Q: A methionine sits on a helix of the target, between an arginine and a threonine in the binding site. What protein is this, and what do we start from?

A: It is NusB, a transcription antitermination protein from Deferribacterales, and we start from a 90-residue minibinder. Every structure and binding effect here is computed rather than measured.

Q: The target sequence is: MADKSGRTKAREYAFQMMYRYSMTGEAPTQIPLTFWQPLGIIETDVKEFAESLFRGAASKAADSDAMIVKFLKNGWTFDRMGEIEKNIMRVAMFELLDGKSPYFAILDDFVTLTKKFGDETAAGLVNGILDNVRKTYSLSAGENE

The starting binder is: MSEAEKILEILKEFLEELIDILEEYAEENPEDFNIKVDENITILDNIGAALGYGLFILYYIKKNGLSKEKEKEIKELMKRIKKIAKKYNQ

Backbone model:
């Protein structure tokens, strides 16, 4: 339903909700109720996709963290990763493993988000981890809508 | 000072003022953080908005090529927001 531009926006919104969840500990069911209010009119399919990504990422956060740790290089620890980068990775990992979107769109959008909000030097780390997960689990390129 | 730096200082000052208000509210109403979910929805909304505003300022700094020191300043402000929010989880 959402086009490419709408899916990119939805991924950013999902990251923002996930970041709020991580920072506040609010119930995931409560965050969407108030998240959209200051943003004005957002297309329904964008909101639906963003909320689906957020709820999935929040529900699978521990699994995503374990996967991130598994694919970190020697000498790196999860605790050294910034909060913005962690939450970008949590949403990206959920969508990647969910298997409903093509992996190249996921990697492109979440690497761009890392450059936009996080430490730009972490963009390579984000790309590397996600690409290695994609390869290891033979995740499909998917079909765009 | 560049136009982007002038705008950043305005955005940062507004975020600091918002955080000051939230901190003062938390100090004056410690029981609101622990007991009344419905009455605390407004404060949680303001905490969430402040976090989103902080993210926007980080984007603004990067888009305008402003210094990493300014990014660090904003991240420190966002840690203050997290500290306020942790009171809702106790």
């Amino acid at each position: 339903m959402a086009d490419k531009s709408g899916r990119t926006k939805a991924r950013e919104y999902a990251f923002q909700m996930m970041y709020r969840y991580s920072m506040t500990g609010e119930a995931p069911t409560q965050i969407p109720l108030t998240f959209w209010q200051p943003l004005g009119i957002i297309e329904t399919d964008v909101k639906e996709f963003a909320e689906s990504l957020f709820r999935g990422a929040a529900s699978k956060a521990a699994d995503s963290d374990a996967m991130i740790v598994k694919f970190l290089k020697n000498g790196w620890t999860f605790d050294r990763m910034g909060e913005i980068e962690k939450n970008i990775m949590r949403v990206a990992m959920f969508e990647l493993l969910d298997g409903k979107s093509p992996y190249f769109a996921i990697l492109d959008d979440f690497v761009t988000l890392t450059k936009k909000f996080g430490d730009e030097t972490a963009a390579g780390l984000v790309n590397g981890i996600l690409d290695n997960v994609r390869k290891t689990y033979s995740l499909s390129a998917g079909e765009n809508e | 000072m560049s136009e982007a730096e002038k705008i950043l200082e305005i955005l940062k000052e507004f975020l600091e003022e918002l955080i000051d208000i939230l901190e003062e509210y938390a100090e004056e109403n410690p029981e609101d953080f622990n007991i009344k979910v419905d009455e605390n929805i407004t404060i949680l909304d303001n905490i969430g908005a402040a976090l989103g505003y902080g993210l926007f300022i980080l984007y603004y700094i990067k888009k305008n090529g402003l210094s990493k020191e300014k990014e660090k300043e904003i991240k420190e402000l966002m840690k203050r927001i997290k500290k306020i929010a942790k009171k809702y989880n106790q």

How do they meet?

A: The binder presents its third and fourth helices. Its L51 lies against that methionine, the target's M23, and its L55 against the target's F15, Y19, I84 and F117. Each step mutates the binder and is compared with the working design, the best one up to that point.

Q: What is the expected affinity change for the L44F variant?

A: A decrease. L44, on helix 3, rests against the target's loop residue E26. Phenylalanine keeps that contact and also reaches the target's T24. The contacts don't explain the loss, though a rigid ring may suit this polar edge poorly. Leucine stays.

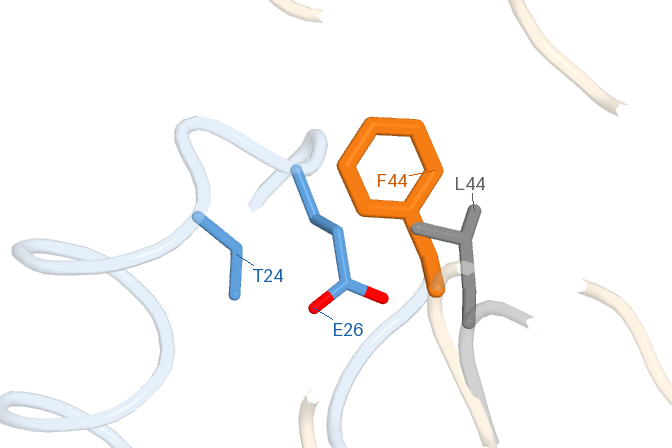
L44F beside the target's T24 and E26, with the old side chain gray, the new one orange and target residues blue. Here and below, any dashes link polar atoms that lie close in one sampled model; the description keeps to bonds found in a majority of the models.

Q: Give me a call on A85V: keep, cut, or indifferent?

A: Keep; predicted binding improves. Position 85, on helix 4, touches the target's T24 both before and after. Valine's extra methyl groups probably cover the threonine more fully. V85 joins the working design.

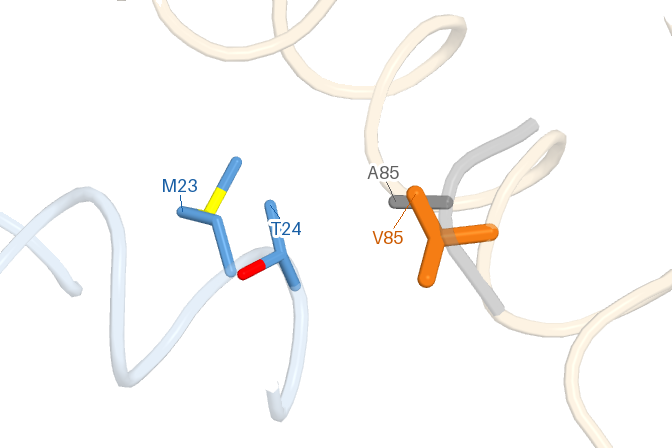
A85V with the target's M23 and T24.

Q: Does K62Q improve complementarity at the interface?

A: No, modelled binding worsens sharply. K62, on helix 3, lies along the target's K116, F117 and G118 and hydrogen-bonds to the G118 backbone, just past the end of a helix. With glutamine, the binder cannot be placed reliably. The shorter, neutral side chain may lack the reach and charge this spot favors.

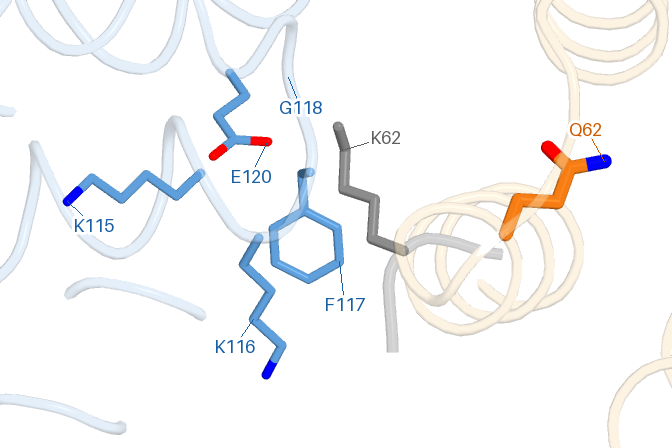
K62Q laid onto the earlier pose, near the target's K115, K116, F117 and G118.

Q: Would the binder bind better or worse after L55N?

A: Far worse, by prediction. L55, on helix 3, sits in the hydrophobic patch formed by the target's F15, Y19, I84 and F117, and the variant has no dependable bound structure. Burying an amide usually costs energy unless it finds hydrogen-bond partners, and this patch likely offers too few.

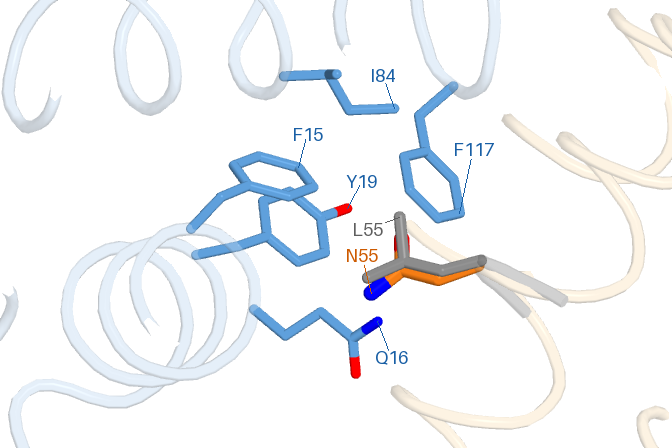
L55N laid onto the earlier pose, among the target's F15, Y19, I84 and F117.

Q: If we swap in M78P, does the binder hold onto the target any differently?

A: Yes, it is expected to lose much of its hold. M78 leans on the target's Y19, and with proline the binding arrangement becomes uncertain. Proline has no backbone amide hydrogen, so it probably distorts helix 4, which may matter more than the side chain it replaces.

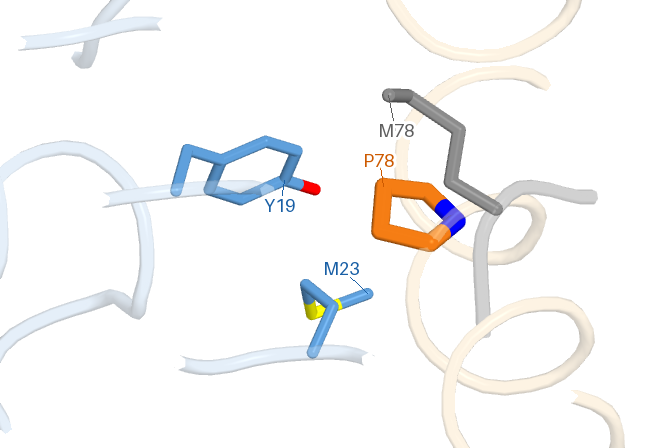
M78P laid onto the earlier pose, beside the target's Y19 and M23.

Q: What affinity change is expected for L51N?

A: A large decrease. In the working design, L51 on helix 3 nestles against the target's Y19, R20 and M23. Asparagine yields no convincing complex. A ring, an arginine's carbon stem and a methionine make a largely nonpolar surface, presumably a poor partner for a small polar group.

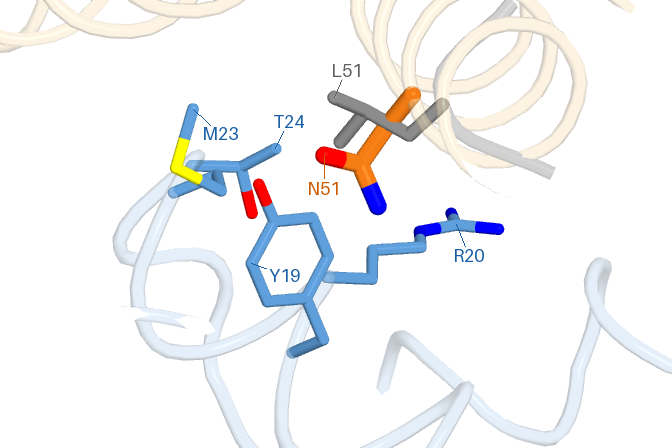
L51N with the target's Y19, R20, M23 and T24.

Q: And L51A: keep, cut, or indifferent?

A: Cut; computed binding worsens greatly. Alanine still touches the target's M23 but gives up leucine's contacts with Y19 and R20. Being nonpolar is apparently not enough here, and the side chain must also fill the space.

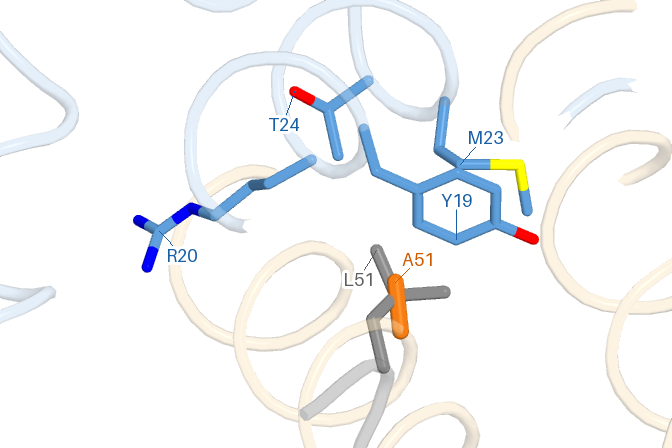
L51A with the target's Y19, R20, M23 and T24.

Q: Do I47M, L58A and E71N together improve the fit?

A: No, predicted binding is much worse, and the binder has no settled placement. On helix 3, I47 only grazes the target's T24, and L58 brushes its I84, K116 and F117. E71, on helix 4, has no lasting target contact. Shrinking L58 could leave a gap, but this step cannot single out any one mutation.

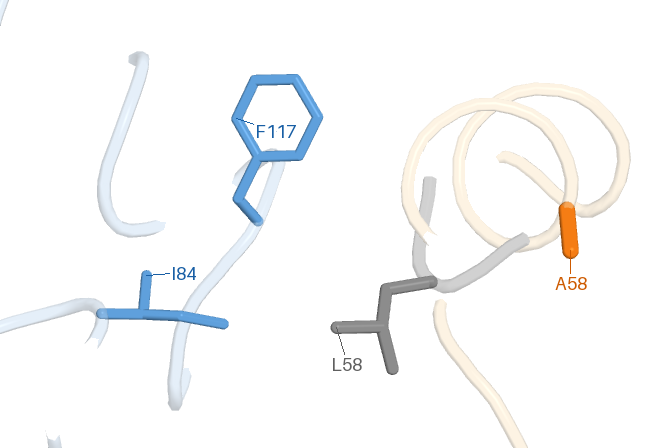
L58A laid onto the earlier pose, near the target's I84 and F117.

Q: Better or worse after L51K?

A: Much worse, apparently, with no trustworthy complex in the prediction. Lysine is long enough to span leucine's place against the target's Y19, R20 and M23, but it brings a positive charge to a mostly nonpolar spot beside an arginine. Both burial and repulsion could count against it.

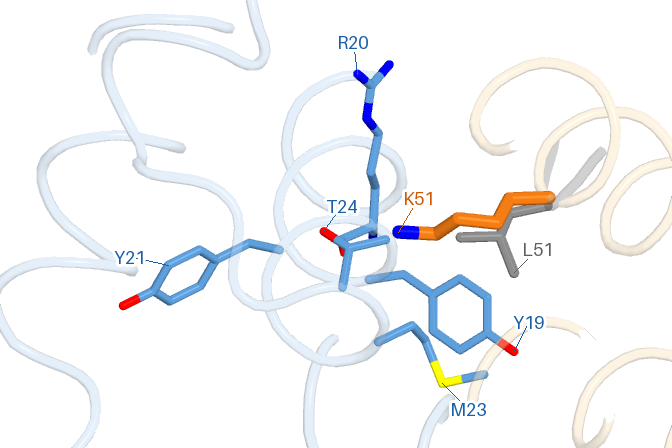
L51K laid onto the earlier pose, near the target's Y19, R20 and M23.

Q: If we swap in L44M, L58Q and K62F, does the hold change?

A: Yes, the modelled hold weakens badly. L44 meets the target's E26, L58 skims the patch around I84, and K62 bonds to the G118 backbone. None of the replacements can be located with confidence. Phenylalanine cannot make lysine's hydrogen bond, which is a plausible cause, but the other mutations may share the blame.

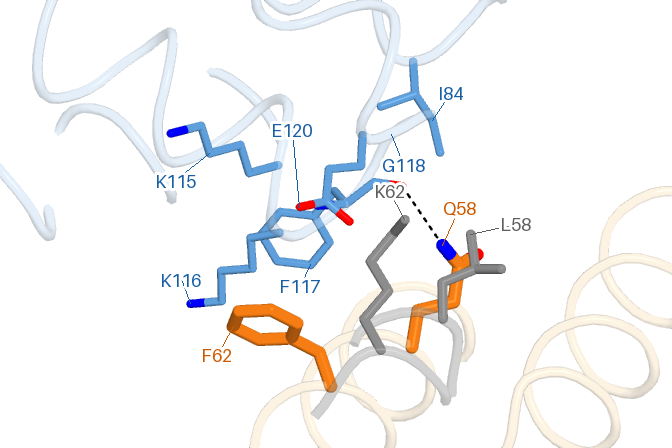
K62F and L58Q with the target's I84, K116, F117 and G118.

Q: What is the expected affinity change for A49Q, M78L and K82H combined?

A: An increase. On helix 3, A49 has no regular partner, while glutamine lightly reaches the target's R20, T34 and P38. On helix 4, leucine at 78 trades methionine's firmer contact with the target's Y19 for glancing ones with Y19 and M23. Histidine at 82 stays against M23 but loses lysine's salt bridge to the target's E83. The contacts don't reveal which mutation helps, and all three enter the working design.

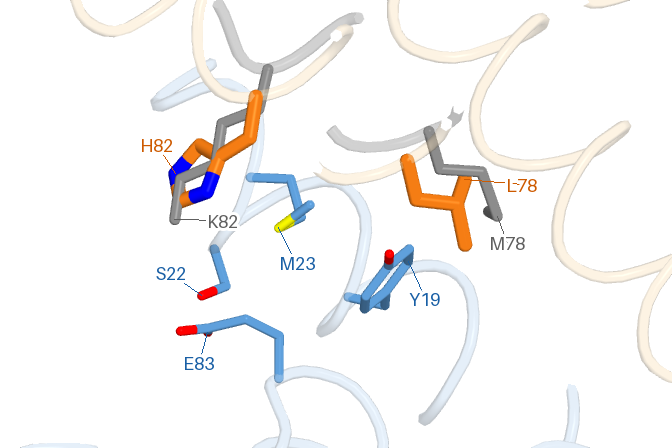
K82H and M78L with the target's Y19, M23 and E83.

Q: Your call on L58I, Y59W and K62L?

A: Cut; predicted binding falls steeply, and no reliable pose emerges. In the working design, L58 skirts the target's I84, K116 and F117, Y59 lies on K116 and F117, and K62 touches K115 and K116 while bonding to the G118 backbone. Leucine cannot supply that bond. This fits the earlier losses at 62, though the two other helix 3 mutations cloud the cause.

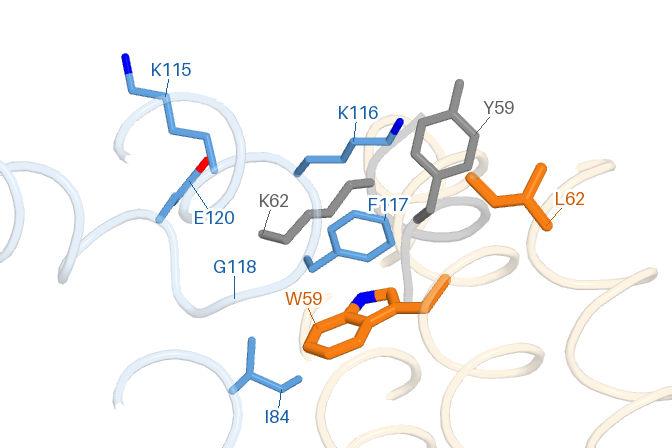
K62L and Y59W laid onto the earlier pose, near the target's K115, K116, F117 and G118.

Q: Does L58K alone improve complementarity?

A: No, computed binding is far worse. Leucine makes only faint contact with the target's I84, K116 and F117, and lysine settles more firmly against I84. That probably puts a charge at the rim of the hydrophobic patch. A residue with little direct contact can still be hard to replace.

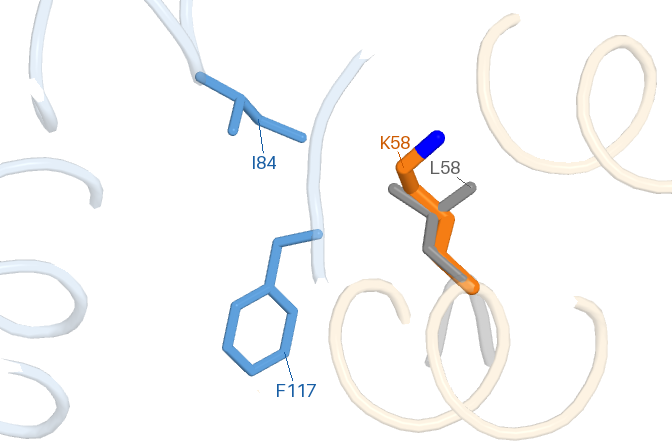
L58K with the target's I84 and F117.

Q: Would the binder do better or worse after Y59K?

A: Better, the prediction says. Tyrosine lies against the target's K116 and F117. Lysine keeps both contacts and adds a salt bridge to the target's E12. Its carbon chain seems to stand in for the ring while its tip finds an opposite charge, which the neighboring K58 does not. K59 goes into the working design.

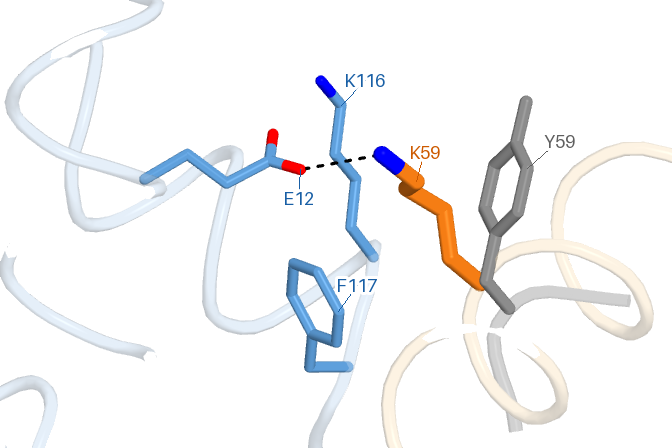
Y59K with the target's E12, K116 and F117.

Q: With D45L, does the binder hold on any differently?

A: Yes, its predicted hold is far weaker. D45, on helix 3, forms a salt bridge with the target's R20 and a hydrogen bond with T34, despite sitting near the like-charged E26. Leucine merely rests on T34. The binder's Q49 also loses the hydrogen bond it makes to the T34 backbone in the working design. The binder's I35 and L51 pick up contacts with T24 and R20 respectively, but these seem not to repay the lost polar bonds.

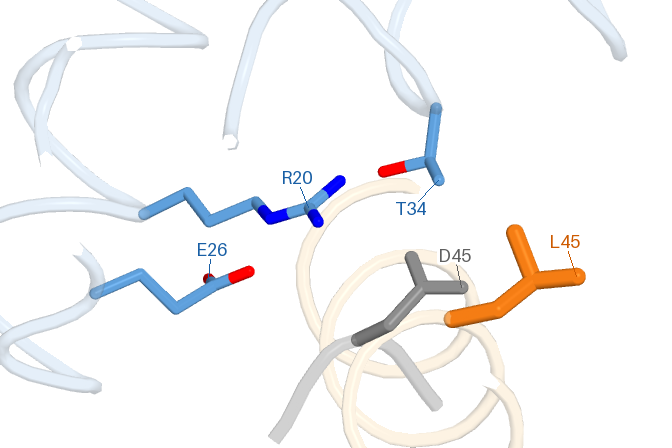
D45L with the target's R20, E26 and T34.

Q: What affinity change is expected from A26L, D45S and L58K together?

A: A large decrease. The binder's position 26, on helix 1, has no consistent target contact either way. Serine at 45 only grazes the target's R20, E26 and T34, without aspartate's salt bridge or hydrogen bond. Lysine at 58 presses on the target's I84 and F117, where leucine's touch is light. L58K is already costly alone, so serine's share is unclear.

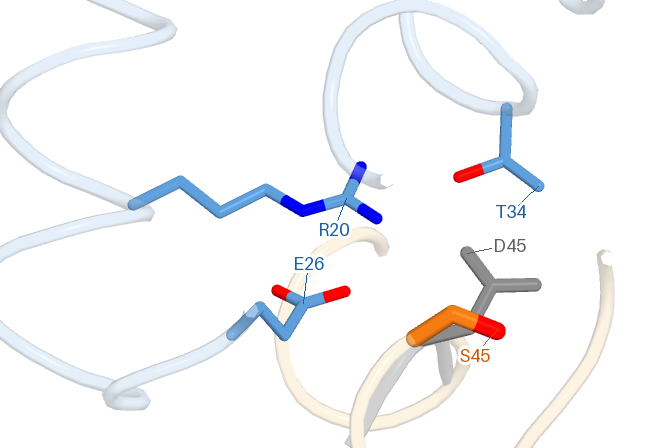
D45S with the target's R20, E26 and T34.

Q: L51Y: keep, cut, or indifferent?

A: Cut; modelled binding worsens a great deal. Tyrosine retains leucine's contacts with the target's Y19 and M23 and extends to T24, while the binder's V85 loses its contact with T24. The ring may be crowding the site. With asparagine, alanine and lysine also faring poorly, this position seems to need a medium-sized nonpolar side chain.

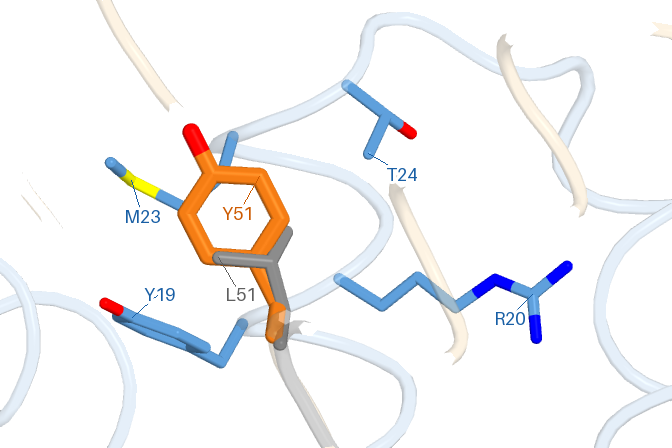
L51Y with the target's Y19, R20, M23 and T24.

Q: Does L55R improve complementarity with the target?

A: No, expected binding drops heavily, and the complex can no longer be modelled with any certainty. L55 is surrounded by the target's F15, Q16, Y19, I84 and F117. Arginine is bulky and charged and, like asparagine, probably pays too much to leave water for this patch.

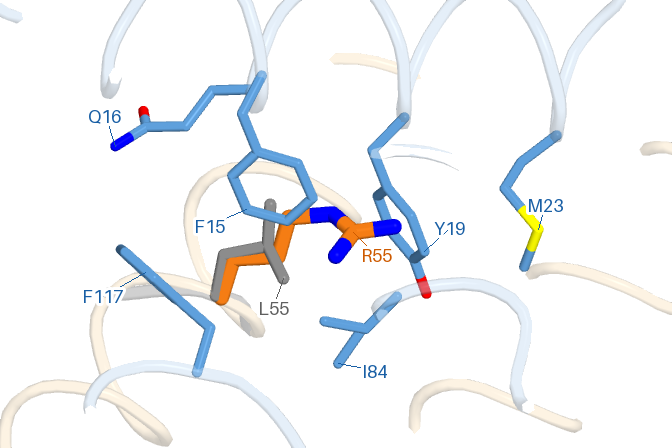
L55R laid onto the earlier pose, among the target's F15, Q16, Y19, I84 and F117.

Q: Which design comes out best overall?

A: The one carrying A49Q, Y59K, M78L, K82H and A85V. It is predicted to bind far better than the starting binder, with a confidently modelled interface.

Its sequence is: MSEAEKILEILKEFLEELIDILEEYAEENPEDFNIKVDENITILDNIGQALGYGLFILKYIKKNGLSKEKEKEIKELLKRIHKIVKKYNQ

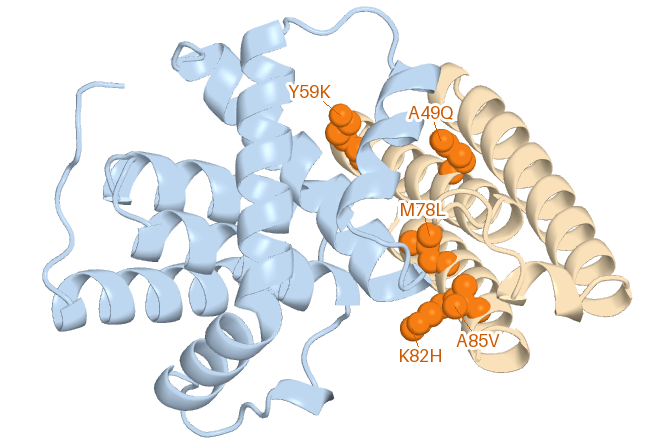
The whole final complex, with the target pale blue, the binder pale orange and the side chains that differ from the start as orange spheres.

Q: So what does this target want from a binder?

A: The predictions favor a hydrophobic center with well-matched polar groups around it. The center takes leucine at binder position 51, against the target's Y19 and M23, and at 55, among its F15, Y19, I84 and F117. Leucine at 58 borders that patch, and valine at 85 covers the target's T24.

Around these, they favor aspartate at 45 for the target's R20 and T34, lysine at 59 for its E12, and lysine at 62 for the backbone at its K115 and G118. The binder's Q49, L78 and H82 are supported only as a group.

They disfavor polar or charged side chains at 51 and 55, lysine at 58, and anything much smaller or larger than leucine at 51. Also to be avoided are phenylalanine at 44, proline within helix 4, and replacements that give up the polar bonds at 45 or 62.